The target was a Rieske domain-containing protein from Chytriomycetaceae.

Target sequence: MCGPGYCAMSSTASTPNQLPTPPSGYFYAGPKSSFTNEITPIETPLSKRFSIVNRRNKLSAVVNICPHQGAPLHTGSCVDIEDFGIVWGSAIVCTRHGWNFDLETGACGSTRFVIDVFDVKVDAQENVFVSLEPKNKDTQGPRRDFGGKESEI

Starting minibinder sequence: QLSYYEKFRRLFRIFIMALRDGASKEIKYEKAKNEKSLFDEYLSYYGDSEAEKDFEEFYSAALRAIENPSSSTKMAAYNRIRALLGRLRQ

In silico complex, binder last:
């Protein structure tokens, strides 16, 4: 269907009914089968990348840019937010300096920084939609995405 | 749209991350103060005096865990918020 992290049909499609119609405020991210890896980058309609995170059969979406120095988050890993033998949630971990961000709140464990987190919906036909606006606006802290420009390796 | 219980559960996740990570005490205190402010708003809205008492005990325990992090100080904070969440889930 769509390629990894984006939909190839968006530029020249003459029949938009070939793509699922997103709910208001969402864009189509692809079929659920495109997101079997733990972390998958996708393109947004605004030429930014998000990371789609598949952890414990739950899809989450975050900006693909670590606010420290702009490293692409999709190259990272996931860990559980665990204490006392109880898993409380999950975080994405940037490879460059090990900053971790809660996939629900966007909060960094070791700093004041926050990343934007987006809502993910999966319909009965296993189409995945991601919100254009973050769902974690009430999480306090500075947000820095370098204008959507990921740092180069 | 988050229920009352889910809002407190979210606050607890933020505390757990802050208590586990190597942030400075100043950052941890700042996060604790910010979450107390949000929690006080929720309490004012719902008027639940037993939750208020339980939260104040949790907050005191959380400040002790920030000042002197250890298994026992963190467990004390965990037990206080666990009791609150258990009551609110009913």
């Amino acid at each position: 269907m769509c390629g990894p992290g984006y939909c190839a049909m968006s530029s020249t499609a003459s029949t938009p009914n070939q793509l699922p119609t997103p709910p208001s405020g969402y864009f189509y991210a692809g079929p659920k089968s495109s997101f079997t890896n733990e972390i998958t980058p996708i393109e947004t309609p605004l030429s930014k990348r998000f990371s789609i995170v598949n952890r414990r059969n739950k899809l989450s979406a975050v900006v693909n840019i670590c606010p420290h120095q702009g490293a692409p988050l999709h190259t990272g890993s996931c860990v559980d937010i665990e204490d006392f033998g109880i898993v409380w949630g999950s975080a994405i971990v940037c490879t460059r300096h090990g900053w971790n961000f809660d996939l629900e709140t966007g909060a960094c464990g070791s700093t004041r920084f926050v990343i934007d987190v987006f809502d993910v919906k999966v319909d009965a036909q296993e189409n995945v939609f991601v919100s254009l606006e973050p769902k974690n606006k009430d999480t306090q802290g500075p947000r820095r995405d370098f204008g959507g420009k990921e740092s180069e390796i | 749209q988050l229920s009352y219980y889910e809002k407190f559960r979210r606050l607890f996740r933020i505390f757990i991350m802050a208590l586990r990570d190597g942030a400075s005490k100043e950052i941890k205190y700042e996060k604790a103060k910010n979450e107390k402010s949000l929690f006080d708003e929720y309490l004012s809205y719902y008027g639940d005096s037993e939750a208020e008492k339980d939260f104040e005990e949790f907050y005191s325990a959380a400040l002790r865990a920030i000042e002197n992090p250890s298994s026992s100080t963190k467990m004390a904070a965990y037990n206080r918020i666990r009791a609150l969440l258990g009551r609110l889930r009913q």

All structures and binding changes described here were computational predictions, not experimental observations.

## Trial 1: Met17Leu and Ile27Glu

The predicted consequence of Met17Leu with Ile27Glu was greatly weakened binding. In the starting design, which served as the first baseline, Met17 on binder helix 1 lay against the target's Ile81, Asn100, Asp102 and Gly109, while Ile27 on helix 2 touched target Thr111. The variant could not be placed reliably on the target. Branched leucine may have fitted the methionine site poorly, or glutamate may have spoiled a nonpolar contact. The baseline was kept.

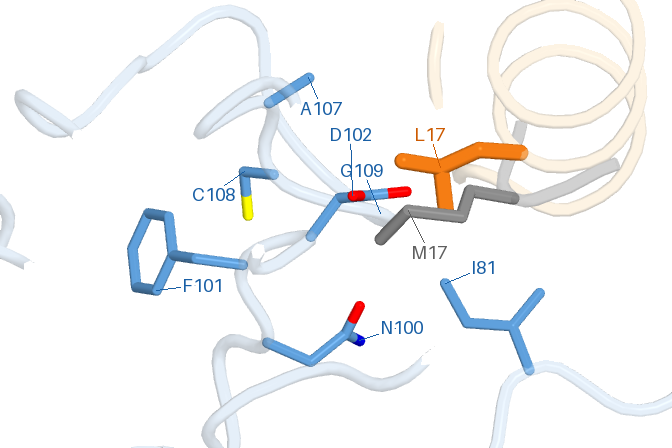
Met17Leu near target Ile81, Asn100, Asp102 and Gly109, with the old side chain gray, the new one orange and target residues blue. Each close-up shows one of several predicted models, with close polar atoms joined by dashes; some don't hold up in repeat predictions, and the text doesn't count them.

## Trial 2: Ala23Asp

Ala23Asp was notable because it severely impaired predicted binding. Ala23, in the loop after the binder's first helix, had rested against target Ser110, and no dependable complex emerged with aspartate. This close approach probably left little room for a larger, charged group that is costly to strip of water. Alanine was retained.

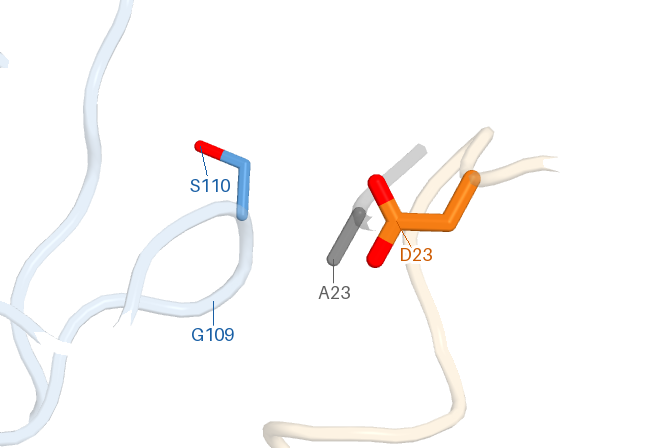
Ala23Asp beside target Gly109 and Ser110.

## Trial 3: Arg20Lys and Lys74Arg

In the Arg20Lys/Lys74Arg variant, predicted recognition of the target was better. On helix 1, Lys20 preserved arginine's hydrogen bond to the backbone of target Glu82 and its contact with Asp83, although it no longer packed against Glu82. On helix 4, Arg74 still touched target Phe84 and added a salt bridge to Asp83. Elsewhere, binder Arg9 gained a salt bridge to target Glu104, and binder Arg10 lost its hydrogen bond to Thr139.

Arginine's longer reach and broad charged tip plausibly suited the acidic target strand, but neither replacement was tested alone. Both entered the baseline.

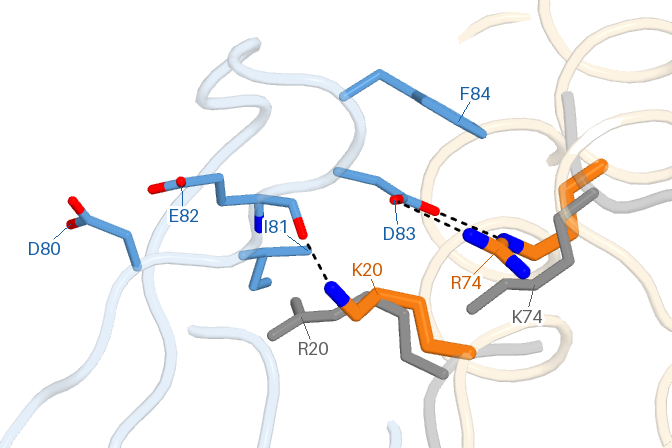
Arg20Lys and Lys74Arg with target Glu82, Asp83 and Phe84.

## Trial 4: Ala18Leu and Lys31Met

Ala18Leu with Lys31Met was classed as strongly affinity-reducing in the prediction. Ala18 on helix 1 had only grazed target Gly109, whereas Lys31 on helix 2 had donated hydrogen bonds to the backbone of target Cys108 and Thr111. The variant's binding position was uncertain. Methionine has no amino group to make those bonds, and leucine may have crowded the same target loop. The pair was discarded.

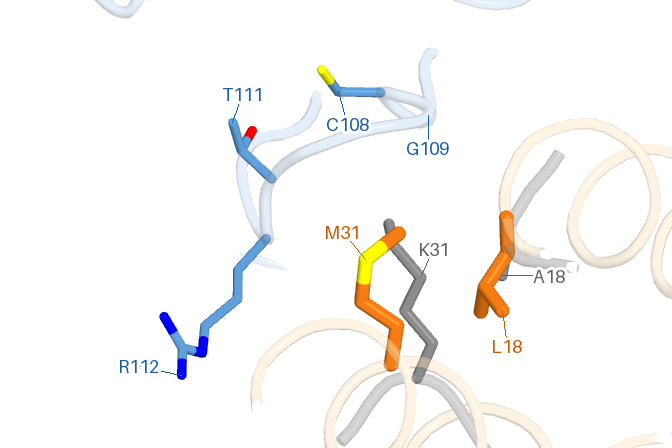
Ala18Leu and Lys31Met near target Cys108, Gly109 and Thr111.

## Trial 5: Ile14Glu and Arg74Tyr

Ile14Glu and Arg74Tyr together rendered the binder far less potent in modelled binding. Ile14 on helix 1 had packed against target Thr105, and Arg74 had engaged target Asp83 and Phe84. No convincing arrangement was found for the variant. Tyrosine could not supply the salt bridge, and glutamate would have brought negative charge to an already acidic surface; either could have been responsible. The baseline stood.

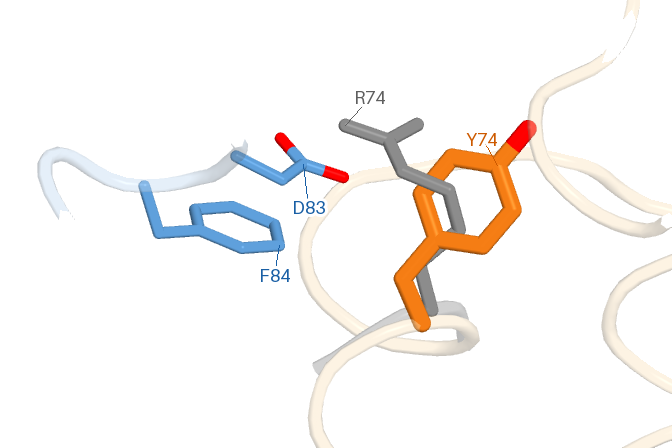
Arg74Tyr, overlaid on the baseline pose, beside target Asp83 and Phe84.

## Trial 6: Arg9Leu and Arg13Glu

Combining Arg9Leu with Arg13Glu greatly weakened computed binding. Both helix 1 arginines had formed salt bridges to target Glu104, and Arg13 had also paired with Asp102 and hydrogen-bonded to the Trp88 backbone. The variant lacked a well-defined docking position. Removing one positive charge and reversing another probably turned attraction into repulsion at this patch. Both arginines were kept.

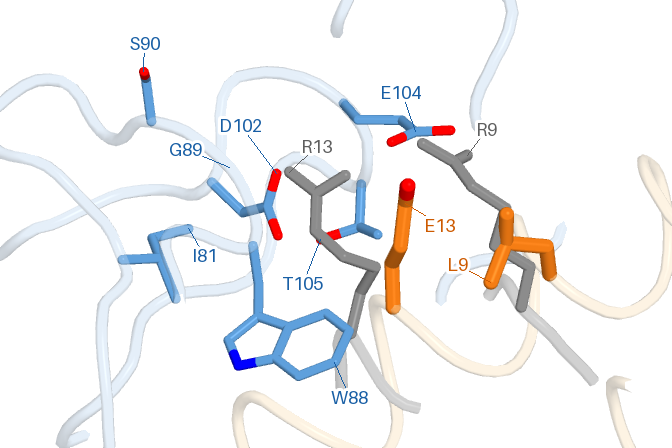
Arg9Leu and Arg13Glu, overlaid on the baseline pose, near target Trp88, Asp102 and Glu104.

## Trial 7: Phe12Ile and Arg13Lys

Phe12Ile with Arg13Lys merited attention because the pair sharply impaired predicted binding. Phe12 on helix 1 had leaned on target Trp88 in the starting design and the baseline, and the variant gave no trustworthy complex. Lysine preserved the charge at binder position 13, but may have been unable to span Asp102, Glu104 and the Trp88 backbone as arginine had. Loss of the aromatic ring at position 12 was an equally possible cause. Neither replacement was adopted.

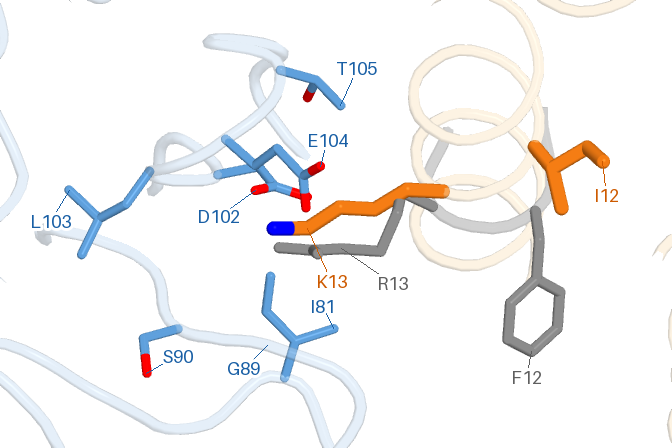
Phe12Ile and Arg13Lys, overlaid on the baseline pose, near target Ile81, Asp102 and Glu104.

## Trial 8: Tyr78Arg

In the Tyr78Arg variant, modelled recognition of the target was much poorer. Tyr78 on helix 4 had hydrogen-bonded to target Asp83 and packed against Asp83 and Phe84. With arginine, the binder could not be positioned with confidence. Despite the nearby negative charge, a flexible cation apparently did not substitute for the rigid phenolic ring. Tyrosine remained.

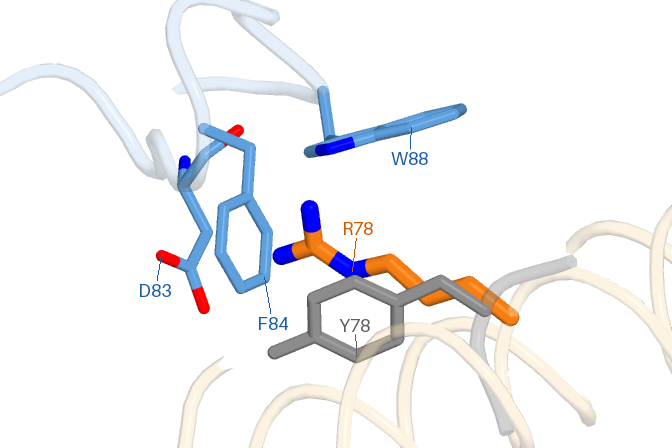
Tyr78Arg, overlaid on the baseline pose, near target Asp83, Phe84 and Trp88.

## Trial 9: Met17Ile

Met17Ile was predicted to be affinity-reducing. Isoleucine maintained the contacts with target Ile81 and Gly109 but lost those with Asn100 and Asp102. The salt bridge from binder Arg9 to target Glu104 also disappeared, as did packing of binder Arg82 against target Trp88. The site seemed to favor methionine's long, unbranched chain, a reading consistent with the leucine variant in trial 1. Met17 was retained.

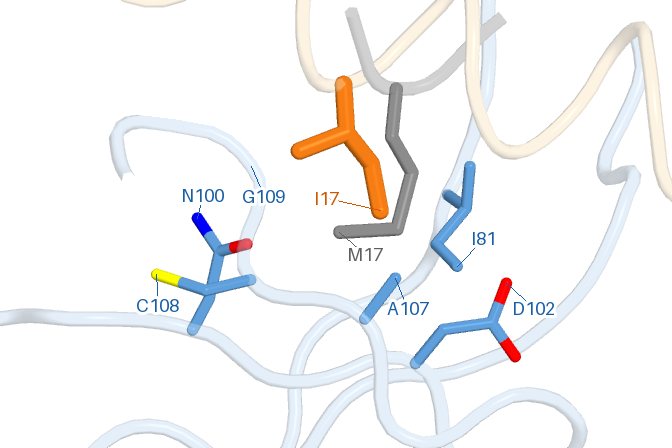
Met17Ile among target Ile81, Asn100, Asp102 and Gly109.

## Trial 10: Phe12Asn and Glu30Tyr

Phe12Asn and Glu30Tyr together made the binder much less potent in computed binding. Phe12 had contacted target Trp88, and Glu30 on helix 2 had lain against target Arg112. No reliable bound structure resulted. Asparagine removed an aromatic surface, while tyrosine removed a negative charge beside a positive one; their effects could not be separated. The baseline was unchanged.

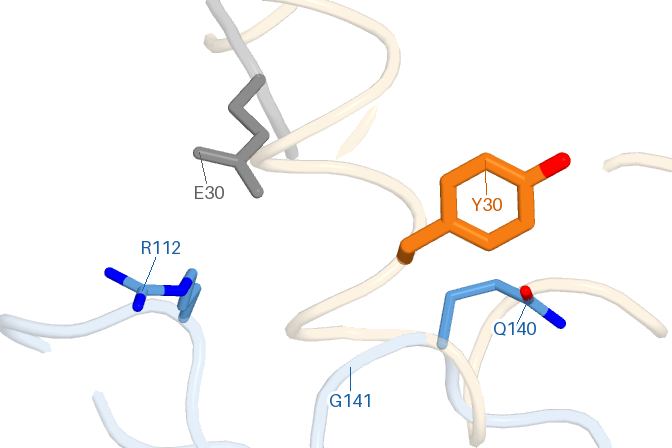
Glu30Tyr, overlaid on the baseline pose, near target Arg112 and Gln140.

## Trial 11: Arg13Glu and Tyr78Trp

The expected consequence of Arg13Glu with Tyr78Trp was far weaker binding. The variant had no clear placement on the target. As in trial 6, glutamate would have faced target Asp102 and Glu104 in place of arginine, making repulsion a likely contributor. Tryptophan also lacked the hydroxyl that Tyr78 had offered target Asp83, but its own effect remained unknown. Both replacements were dropped.

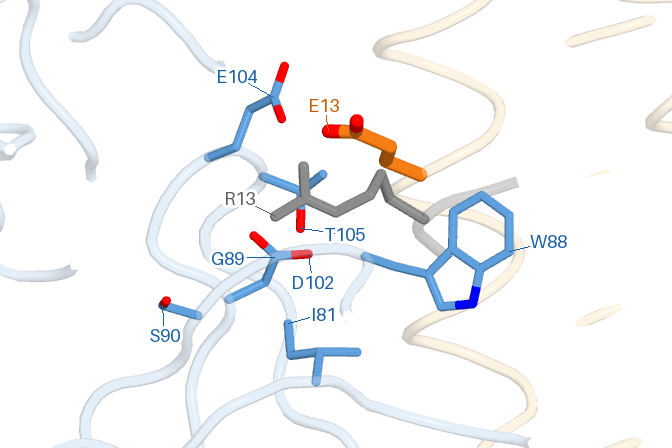
Arg13Glu, overlaid on the baseline pose, near target Trp88, Asp102 and Glu104.

## Trial 12: Asp21Glu

Asp21Glu was of interest because it greatly improved predicted binding. In the baseline, Asp21 on helix 1 had made no persistent target contact. Glu21 packed against target Asn100 and hydrogen-bonded to it, suggesting that one extra methylene brought the carboxylate within reach of the amide. Binder Arg10 also gained a salt bridge to target Glu104, while binder Arg13 and Ile27 newly touched target Ile81 and Ser110, respectively. This variant became the baseline.

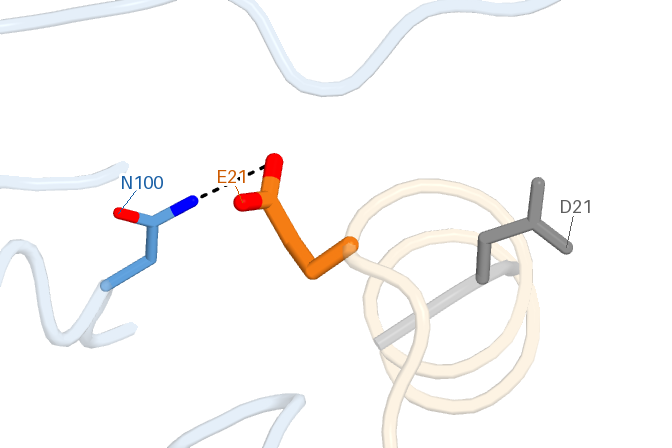
Asp21Glu beside target Asn100.

## Trial 13: Tyr78Phe

In the Tyr78Phe variant, computed recognition of the target was poorer. Tyr78 in this baseline had packed only against target Phe84. Phenylalanine kept that contact and added Ile86 and Trp88, although binder Ser71 lost touch with Phe84. These contacts did not readily explain the decline. The hydroxyl may have mattered, given its bond to target Asp83 in an earlier baseline. Tyrosine was kept.

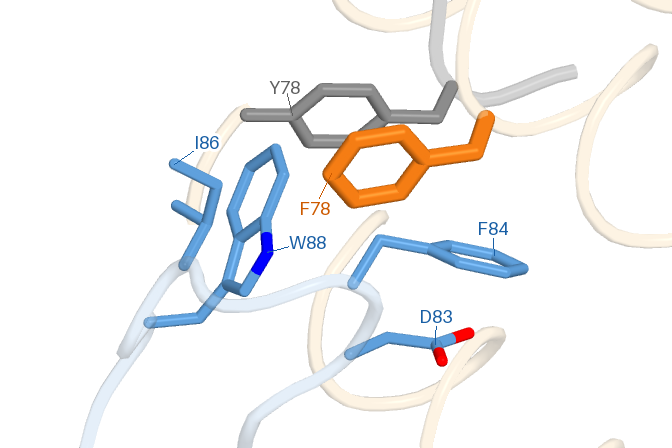
Tyr78Phe with target Asp83, Phe84, Ile86 and Trp88.

## Trial 14: Lys20Pro

Lys20Pro was computed to be strongly affinity-reducing. Lys20 had hydrogen-bonded to the backbone of target Glu82 and formed a salt bridge with Asp83. No credible complex was obtained with proline, whose side chain could make neither interaction and which may also have distorted helix 1. The baseline was retained.

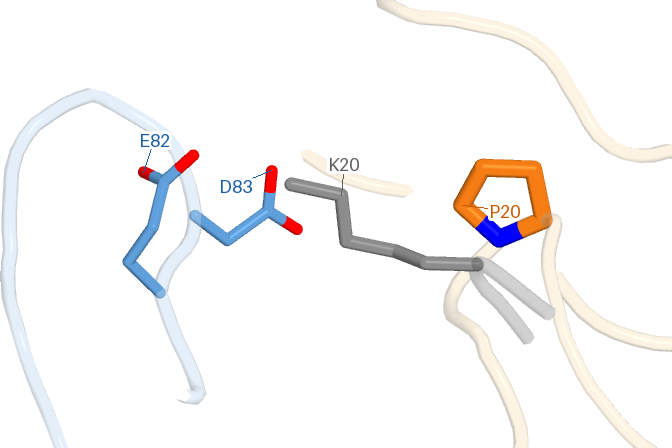
Lys20Pro, overlaid on the baseline pose, beside target Glu82 and Asp83.

## Trial 15: Phe12Tyr and Ser37Arg

Phe12Tyr and Ser37Arg together rendered the binder more potent in predicted binding. Neither original residue had held a consistent target contact in this baseline. Tyr12 hydrogen-bonded to target Asp83 and packed against Asp83 and Trp88, whereas Arg37 on helix 2 merely brushed target Gln140. Binder Arg9 gained a hydrogen bond to the backbone of target Val87, and binder Ile16 settled against Ile81 and Asp83. In exchange, binder Arg10 and Arg13 lost their salt bridges to target Glu104, and Arg13 lost its bond to the Trp88 backbone.

The contacts suggested tyrosine as the likelier contributor, although it was not tested alone. Both replacements were carried forward.

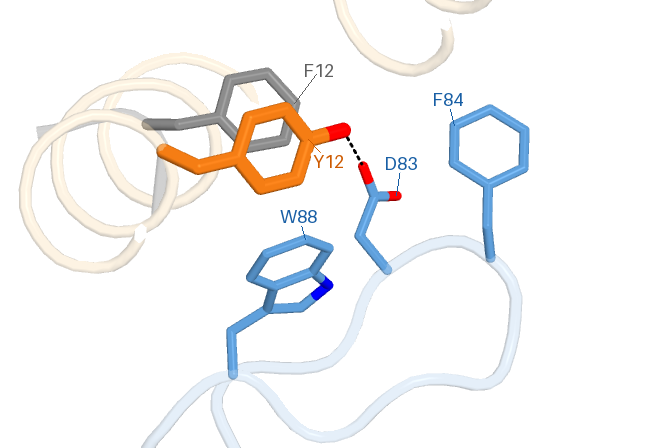
Phe12Tyr with target Asp83, Phe84 and Trp88.

## Trial 16: Arg13Trp

The modelled consequence of Arg13Trp was greatly weakened binding. Arg13 had lain against target Ile81, Trp88, Asp102 and Glu104, with a salt bridge to Asp102. The variant found no dependable binding position, presumably because the bulky, neutral indole could match neither arginine's shape nor its charge. Arginine stayed.

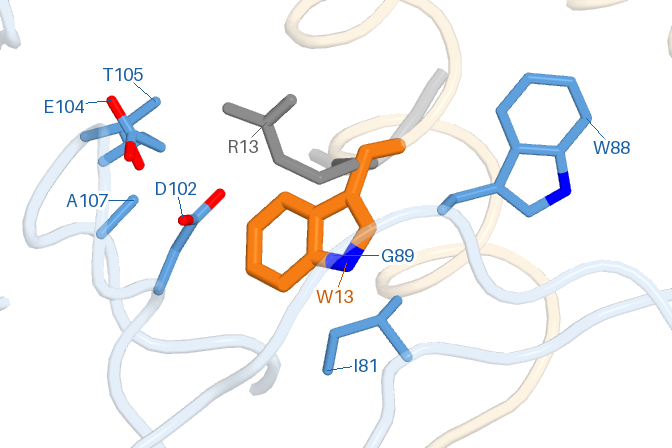
Arg13Trp, overlaid on the baseline pose, near target Ile81, Trp88, Asp102 and Glu104.

## Final design and target preferences

The best design was that of trial 15, carrying Phe12Tyr, Arg20Lys, Asp21Glu, Ser37Arg and Lys74Arg. It had a confidently modelled interface and was predicted to bind far better than the starting design.

Final sequence: QLSYYEKFRRLYRIFIMALKEGASKEIKYEKAKNEKRLFDEYLSYYGDSEAEKDFEEFYSAALRAIENPSSSTRMAAYNRIRALLGRLRQ

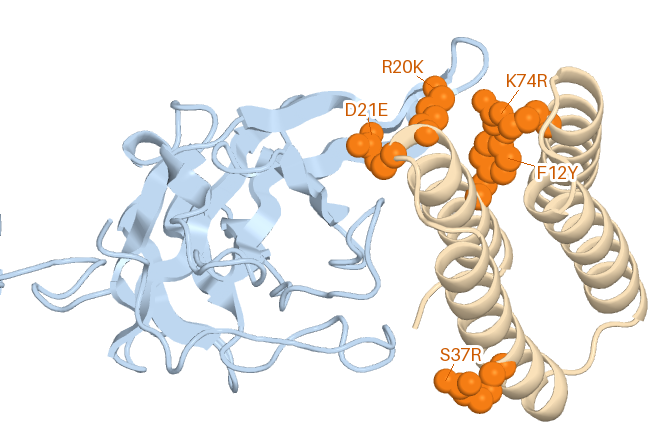
The whole final complex, with the target pale blue, the binder pale orange and side chains differing from the start as orange spheres.

The predictions favored an interface centered on binder helix 1. Arg13 supplied positive charge to target Asp102, and Lys20 to Glu82 and Asp83. Unbranched Met17 spanned target Ile81, Asn100, Asp102 and Gly109, and position 21 needed glutamate's length to reach Asn100. In the following loop, small, neutral Ala23 suited target Ser110, while on helix 4 tyrosine outperformed phenylalanine and arginine at position 78, beside target Phe84.

Less directly, paired replacements supported Tyr12 and Arg74 at target Asp83, nonpolar Ile14 and Ile27 at Thr105 and Thr111, acidic Glu30 at Arg112, and Lys31 as a donor to the backbone of Cys108 and Thr111. The predictions argued against branching at binder position 17, proline at 20, aspartate at 23 and any of the tested substitutes for Arg13, of which only tryptophan was tried alone.